User: How can a small helical binder cover an exposed, greasy helix face while also satisfying the charged groups and loop backbone around it? The target is a GIY-YIG nuclease family protein from Bacillaceae.

Target sequence: INRVFPGEIYTVLKAFNEIEYSFKMLKTYGMYHLFYVYGNSDSNTVKVGVTKQNLANRYVKAEENYKEHFPAHILQEIKVIKSLNALNLESYVKRKFKQQRHPLFNSTEWFLLTKSELKYFTNDEYKKDADFMKILNYKLDV

Starting minibinder: SKGMTNPEKEALIAILTAEASSTIEEIRRLLRILQYGPADTPGDRAYLRRIIPIVRILFPIARRLIRARLRLYEEMQ

In silico complex, binder last:
């Protein structure tokens, strides 16, 4: 649509988009403090999640679900990352491994990963993922 | 913020969220008028010209409310 003051309209729309983005990020930033990965490399199985403080309660629930499918295995704490952006880390990881969703779990949080893919967490190869690190290092500045 | 309990911080976060949302919605309403409102007459165009500085005044208000809410979250950590 042709309008009067198109340069000024563009400028204020761009500024507003930045404000809207910042406000949208408040829904997730700071809500959780821990991003965690539980799993077992022998079953090629991991669960990702977030919590505010209490990993023990999250582990108990995850272990009950895991044991239903792998009763001979022990679910292990593979990685815990402290981040105010933890919920966005979880969302990113769920998108990254969307094609590797675990067929045995009725869940978007359990993944069947190859040994190479497991190194993302077990060998901290997420540090080589610029998109993951951008989220991890993100600080909401308004 | 110092000396506030976590329930008190959560209540203030809710207030700041509502005020930020209201300010953002007012900016959005004004920007819709700027983008899609009548522009055919000199009076229409003069009205649209007045909207730009109003929006620019509301930007720092919205940013301040967002920043205040964020700082309360960081203090609860």
């Amino acid at each position: 649509i042709n309008r009067v003051f198109p340069g000024e309209i563009y400028t204020v729309l761009k500024a507003f988009n930045e404000i809207e983005y910042s406000f949208k990020m408040l829904k997730t930033y700071g809500m959780y403090h821990l991003f965690y990965v539980y799993g077992n490399s022998d079953s090629n199985t991991v669960k990702v999640g977030v919590t505010k403080q209490n990993l023990a309660n999250r582990y108990v629930k995850a272990e009950e679900n895991y044991k239903e499918h792998f009763p001979a295995h022990i679910l292990q704490e593979i990685k815990v990352i402290k981040s105010l952006n933890a919920l966005n880390l979880e969302s990113y990881v769920k998108r990254k491994f969307k094609q590797q969703r675990h067929p045995l779990f009725n869940s978007t949080e359990w993944f069947l990963l190859t040994k190479s893919e497991l190194k993302y967490f077990t060998n901290d190869e997420y540090k080589k993922d610029a998109d993951f690190m951008k989220i991890l290092n993100y600080k909401l500045d308004v | 913020s110092k000396g506030m309990t976590n329930p008190e911080k959560e209540a203030l976060i809710a207030i700041l969220t509502a005020e930020a949302s209201s300010t953002i919605e007012e900016i959005r309403r004004l920007l819709r008028i700027l983008q899609y409102g009548p522009a055919d007459t000199p009076g229409d165009r003069a009205y649209l010209r007045r909207i730009i500085p109003i929006v620019r005044i509301l930007f720092p208000i919205a940013r301040r409310l967002i920043r205040a809410r964020l700082r309360l979250y960081e203090e609860m950590q």

Expert: It has to match nonpolar shapes without stranding polar groups away from water. The starting design lays two helices across the target's Val12, Phe16, Ile19, Phe23 and Leu26. Binder Arg28 forms a salt bridge with target Glu20, and the backbone around the end of the first helix hydrogen-bonds to target Arg3. All structures and binding effects here are computed rather than measured.

User: What do L31K and R45E do to this binder?

Expert: Predicted binding is weaker. In the first helix, Leu31 lies against target Val12, Leu13 and Phe16, whereas lysine loses Val12 and brings a charge to a nonpolar patch, a plausible cost. In the second helix, Glu45 meets target Val4 as arginine does, though its reversed charge may also matter.

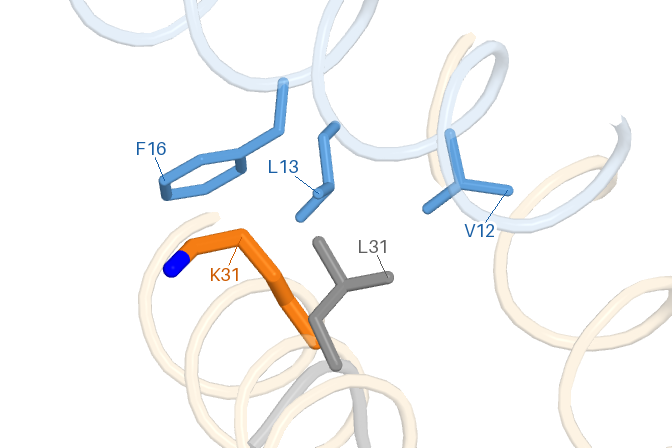
L31K is shown with the old side chain in gray, the new in orange, and target Val12, Leu13 and Phe16 in blue. Only one of the repeated predictions is pictured each time, with dashes for its possible hydrogen bonds; the description keeps to bonds found in a majority of the models.

User: What about L31N with R49F?

Expert: The modelled interface deteriorates sharply. No reliable binding pose emerges, so the new contacts are unknown. Polar asparagine seems ill suited to Leu31's greasy surroundings, but the variant also replaces Arg49, which rests on target Phe5.

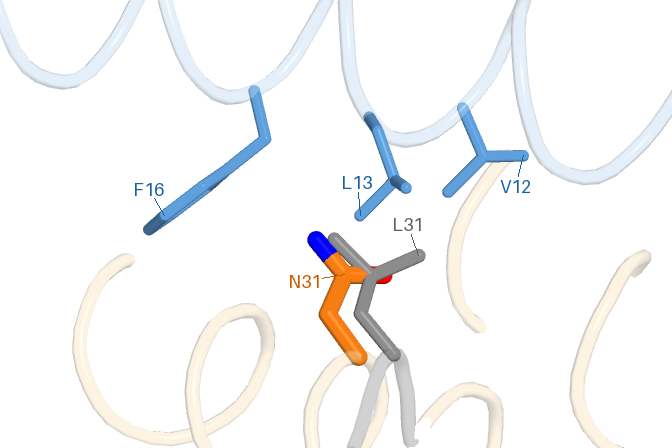
L31N is shown with target Val12, Leu13 and Phe16.

User: And I24L with L70F?

Expert: This pair is predicted to impair binding. Binder position 24 keeps target Phe16 and Phe23 but loses Ile19, while position 70 trades target Tyr29 for Val142. Some hydrogen bonds to target Arg3 also disappear. Both substitutions stay hydrophobic, so the difficulty is probably shape.

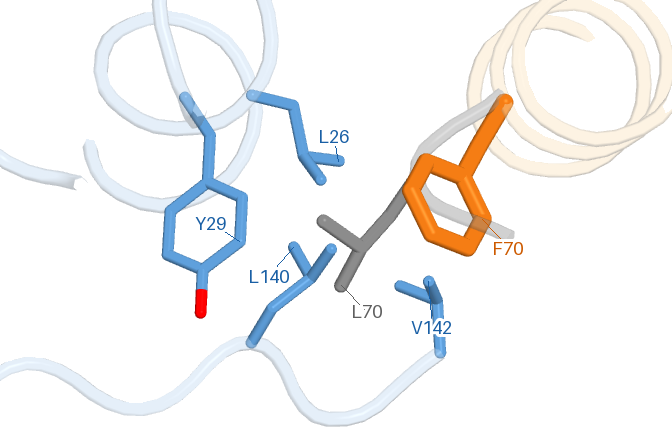
L70F appears among target Leu26, Tyr29, Leu140 and Val142.

User: How do T5S and L48R fare?

Expert: Predicted binding is essentially unchanged, and the starting design stays. Binder position 5 has no lasting target contact either way, and position 48 only grazes the target. The backbone of binder residues 33 to 35 lets go of target Arg3, but new contacts, including binder Ile52 with target Val12, may compensate.

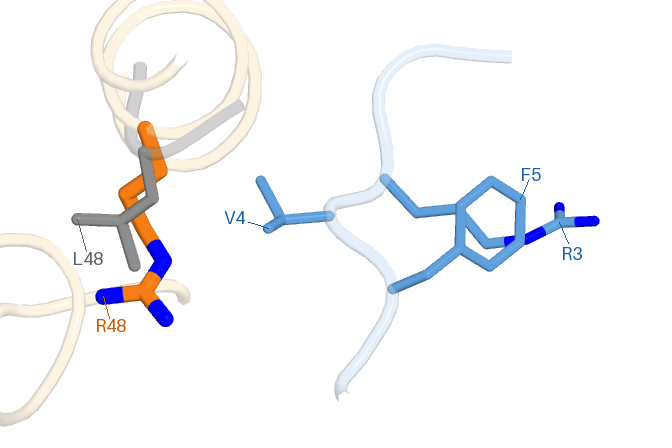
L48R is drawn beside target Arg3, Val4 and Phe5.

User: What happens with F59M and I66L?

Expert: The modelled interface improves, making this the best design so far, with both substitutions carried forward. Along the second helix, Met59 covers the same target residues as phenylalanine: Val12, Ala15, Phe16 and Ile19. Leu66 keeps target Phe23 and Leu26 but loses Val142. The contacts alone don't explain the gain. Flexible methionine or differently branched leucine may fit more comfortably, but neither is tested alone.

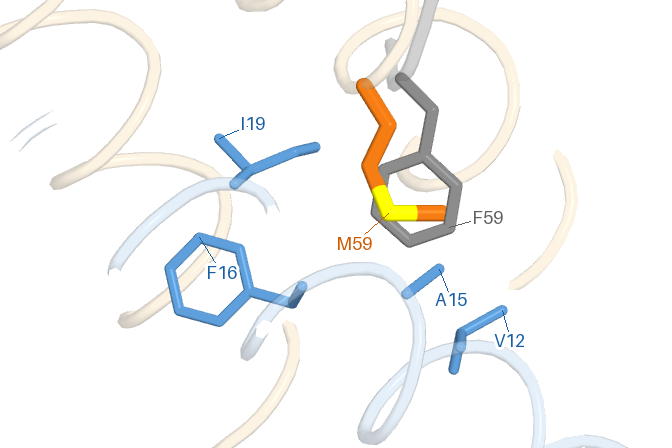
F59M is shown against target Val12, Ala15, Phe16 and Ile19.

User: On that design, what do L66I and R69I do?

Expert: They are predicted to diminish binding. Binder position 66 exchanges target Leu26 for Val142. Ile69 still touches target Leu26, but its side chain cannot make arginine's hydrogen bond to that residue's backbone. Either loss could contribute.

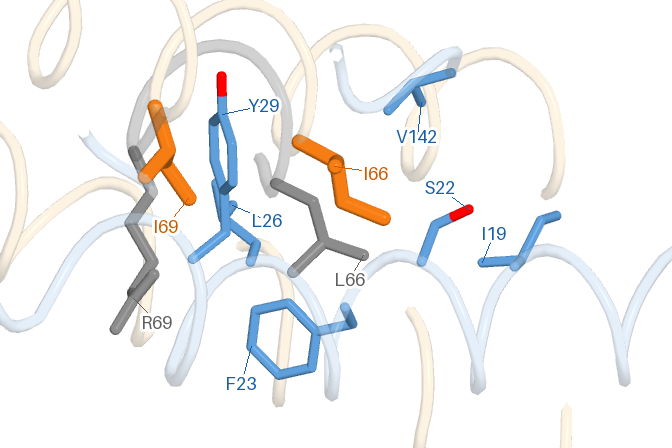
L66I and R69I appear with target residues including Phe23, Leu26 and Val142.

User: How about L48K and R63V?

Expert: Predicted binding is much weaker. Binder Lys48 remains peripheral, and Val63 keeps arginine's contact with target Ile19 while adding Val142. Hydrogen bonds to target Arg3 are lost, but the L48R variant tolerates the same loss. That casts suspicion on removing the long, charged Arg63, without proving it responsible.

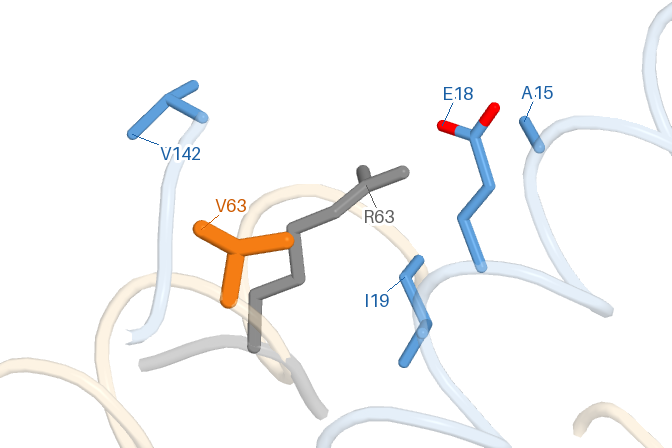
R63V is drawn with target Ala15, Glu18, Ile19 and Val142.

User: What comes of E10Y with R28F?

Expert: The modelled interface deteriorates severely, and the binder cannot be placed with confidence. In the best design so far, Glu10 pairs with target Lys52, while Arg28 pairs with target Glu20 and leans on Phe16. Neutral aromatic rings cannot form these salt bridges, which may help position the first helix.

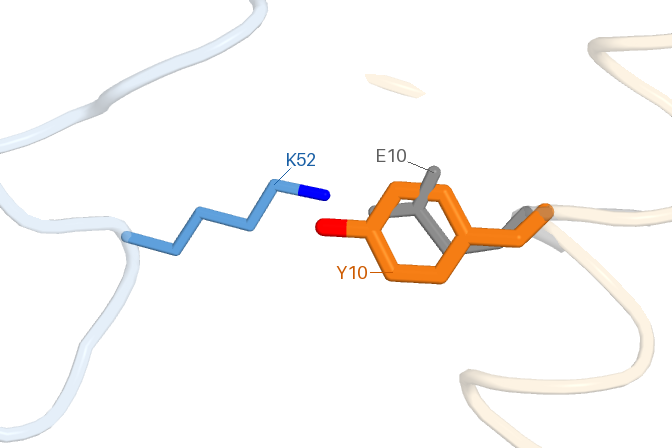
E10Y is shown near target Lys52, with the variant laid onto the earlier design's pose.

User: And R56E with Q77I?

Expert: Predicted binding holds about level, and neither is kept. Binder Arg56 rests on target Val12, which glutamate only brushes. At the binder's tip, Ile77 keeps target Leu84 and swaps His33 and Lys82 for Ser83. Both positions seem tolerant, unless opposing effects cancel.

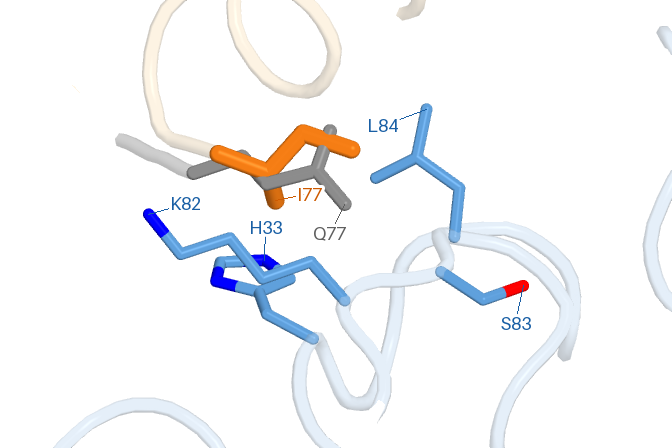
Q77I appears with target His33, Lys82, Ser83 and Leu84.

User: What is the effect of I33A and I52H?

Expert: Together they are predicted to impair binding. Binder Ile52 sits against target Phe5 and Glu8, whereas the more polar histidine only skims Glu8. The pose shifts, and binder residues 33 to 35 and 37 lose their backbone hydrogen bonds to target Arg3. Alanine retains those backbone groups, so the loss probably reflects positioning.

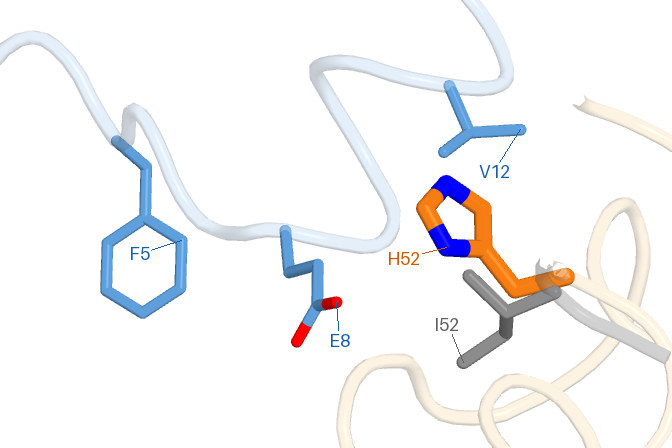
I52H is shown beside target Phe5, Glu8 and Val12.

User: What about R56P with M59Q?

Expert: Predicted binding becomes far weaker. Binder Gln59 gains a hydrogen bond to the backbone of target Val12 but gives up methionine's packing against Val12 and Phe16. Pro56 also slips away from target Val12. Proline may strain the second helix, and an amide probably covers this greasy patch poorly.

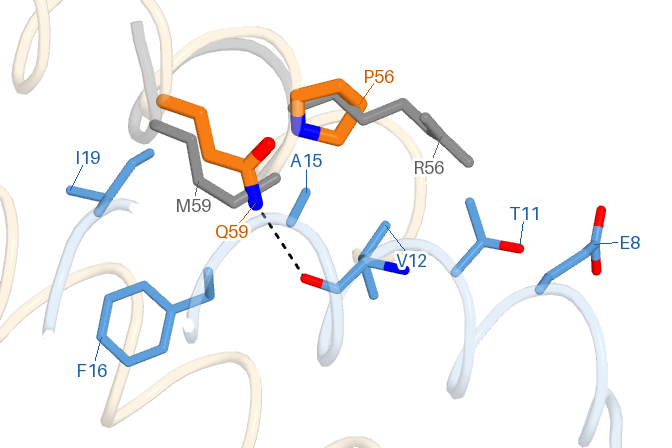
M59Q and R56P are drawn with target residues including Val12, Ala15, Phe16 and Ile19.

User: How does the variant with A39E and L66W do?

Expert: Its modelled interface deteriorates. In the binder's loop, Ala39 hardly reaches the target, whereas Glu39 forms a salt bridge with target Arg3 and a hydrogen bond to the backbone of Val4. However, binder Trp66 and Arg69 no longer lie against target Leu26. The bulky ring may cost more than the new polar contacts return.

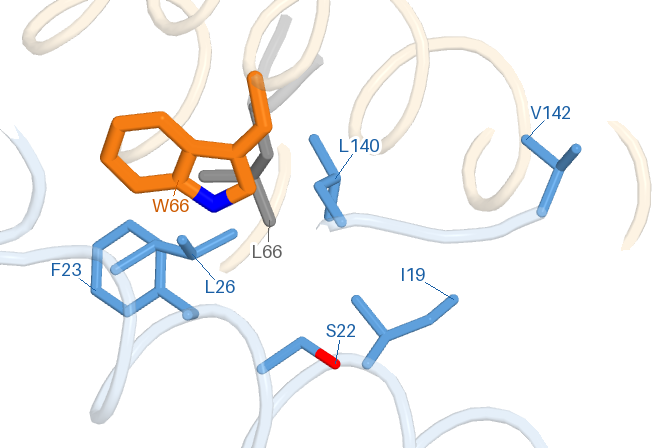
L66W appears among target residues including Phe23 and Leu26.

User: And N6P with L66I?

Expert: These are predicted to diminish binding. Pro6 loses asparagine's faint contact with target Gln53, and nearby binder Glu10 loses its salt bridge to target Lys52. Ile66 keeps target Phe23 and Leu26 and adds Leu140. Both returns to isoleucine fit a preference for leucine, though each comes with another substitution.

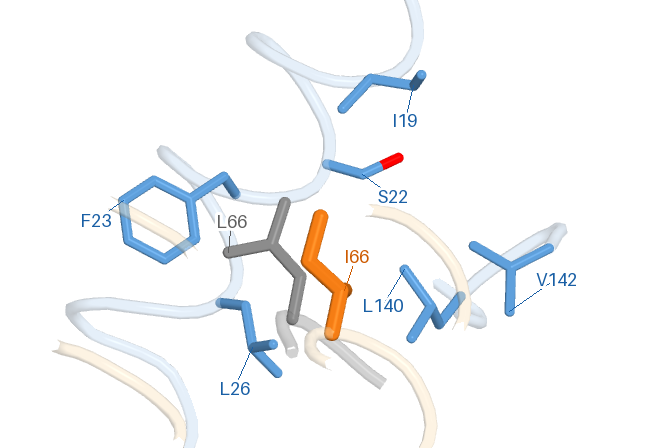
L66I is shown with target residues including Phe23, Leu26 and Leu140.

User: What do L66F and Y73L give?

Expert: Weaker predicted binding. Binder Phe66 gains target Ile19 and Val142 but leaves Leu26, and binder Ser21 and Ile24 lose target Phe23, suggesting that the ring crowds the first helix. Leu73 keeps tyrosine's contact with target Gly30 but trades Met31 for Leu84, which may also count.

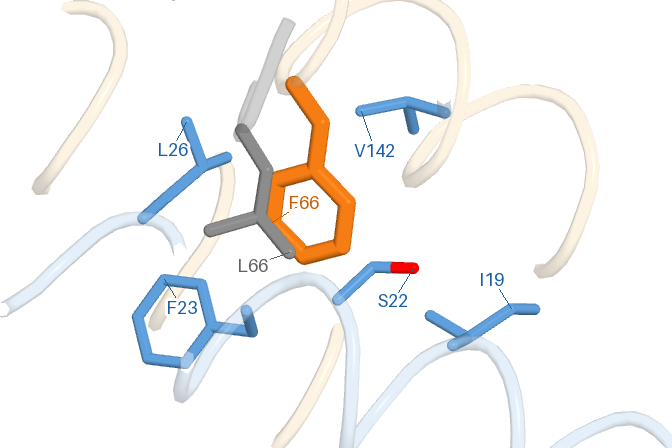
L66F is drawn with target Ile19, Ser22, Phe23, Leu26 and Val142.

User: How about R63Y and L66H?

Expert: The pair is predicted to impair binding greatly, leaving no trustworthy pose to inspect. It replaces binder Arg63, which lies on target Ile19, and Leu66, which covers target Phe23 and Leu26. Rigid rings bearing polar groups may fit this stretch poorly.

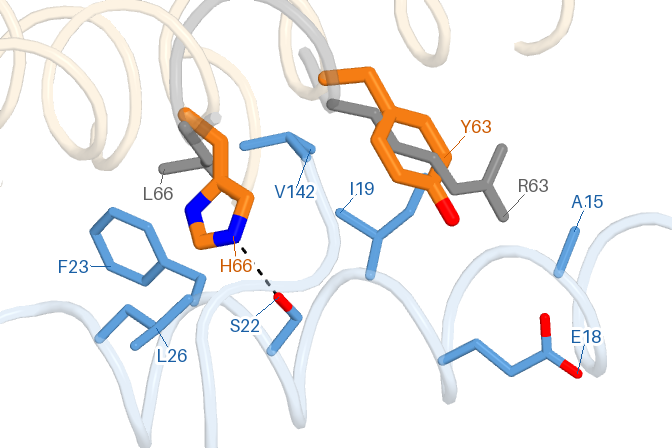
L66H and R63Y appear with target residues including Ile19, Phe23 and Leu26.

User: What happens with I27F and G37Q?

Expert: The modelled interface deteriorates, and the binder docks differently. Its position 27 moves from target Phe16 to Phe23, while position 37 leaves target Arg3 to hydrogen-bond with the backbone of Gly30 and Tyr32. Added bulk at 27 or the loss of a flexible loop glycine could disfavor the earlier arrangement.

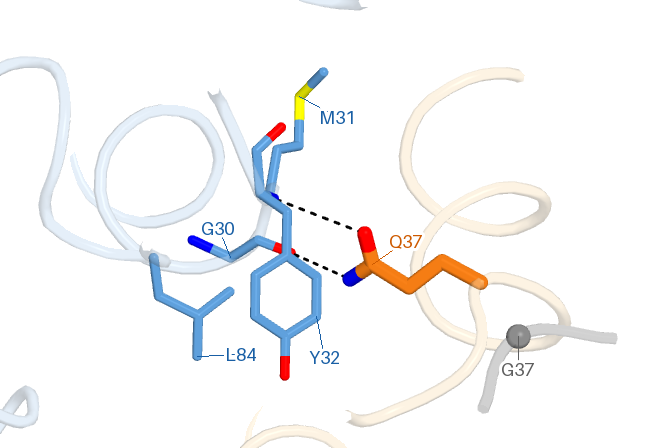
G37Q is shown with target Gly30, Met31, Tyr32 and Leu84, with the old binder laid onto the new pose.

User: And A18V with A62E?

Expert: This pair is predicted to boost binding, and both join the best design so far. Binder position 18 has no persistent target contact before or after. Glu62 reaches target Ile19, which alanine scarcely meets, presumably using the nonpolar stem of its side chain. Binder Leu66 gains target Ser22, and Arg63 now forms a salt bridge with target Glu18. Each substitution's share is unresolved.

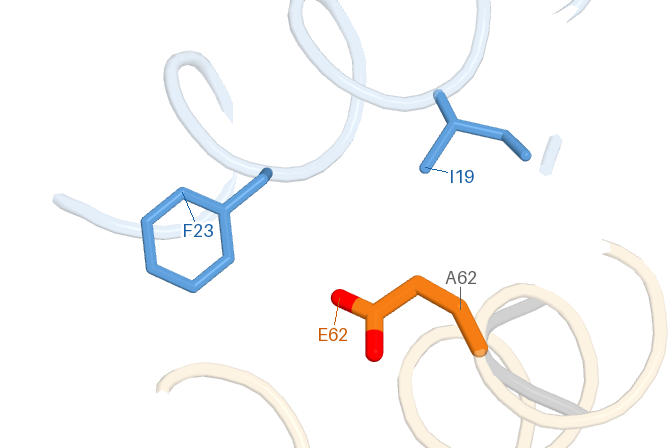
A62E is drawn beside target Ile19 and Phe23.

User: What do R45D and R63M do?

Expert: Predicted binding is much weaker, with no dependable pose. Methionine cannot reproduce binder Arg63's salt bridge with target Glu18, and short aspartate may not reach target Val4 as Arg45 does. Every variant replacing Arg63 fares very poorly, although each carries a second substitution.

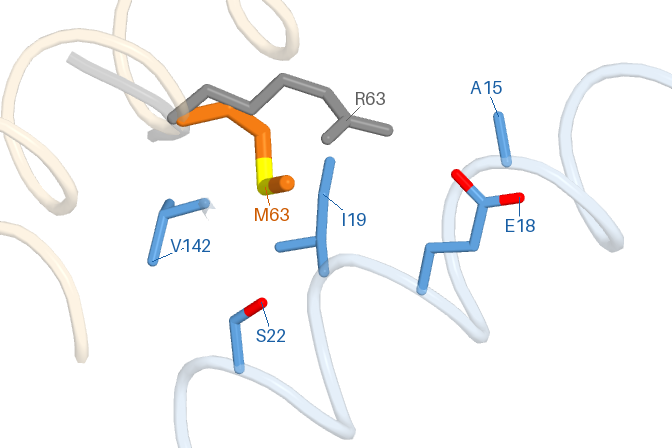
R63M is shown near target residues including Glu18 and Ile19, with the variant laid onto the earlier design's pose.

User: Which design is best overall?

Expert: The one carrying A18V, F59M, A62E and I66L, whose predicted binding is far stronger than the starting design's.

Its sequence: SKGMTNPEKEALIAILTVEASSTIEEIRRLLRILQYGPADTPGDRAYLRRIIPIVRILMPIERRLLRARLRLYEEMQ

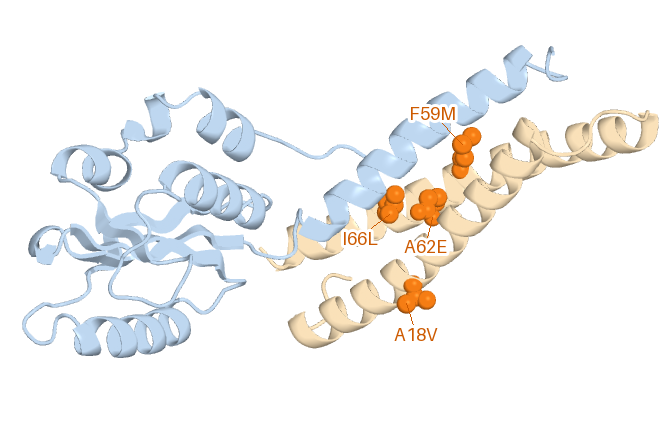
The whole final complex is shown with the target in pale blue, the binder in pale orange and the substituted side chains as orange spheres.

User: What does this target want from a binder?

Expert: The predictions favor medium-sized nonpolar side chains along the target helix from Val12 to Leu26, supplied by binder Ile24, Ile27, Leu31, Met59, Leu66 and Leu70, with Ile52 on target Phe5. Around them, they favor long charged residues: binder Glu10, Arg28 and Arg63 pair with target Lys52, Glu20 and Glu18, respectively. Binder Glu62 reaches target Ile19, and Arg69 bonds to the backbone of target Leu26.

Because the substitutions come in pairs, lessons about single positions remain inferences. With that caution, the predictions favor keeping the salt bridges and the binder's Gly37 loop beside target Arg3, while avoiding polar side chains at binder positions 31, 52 and 59, proline within the second helix, and aromatic rings at 27, 66 and 70.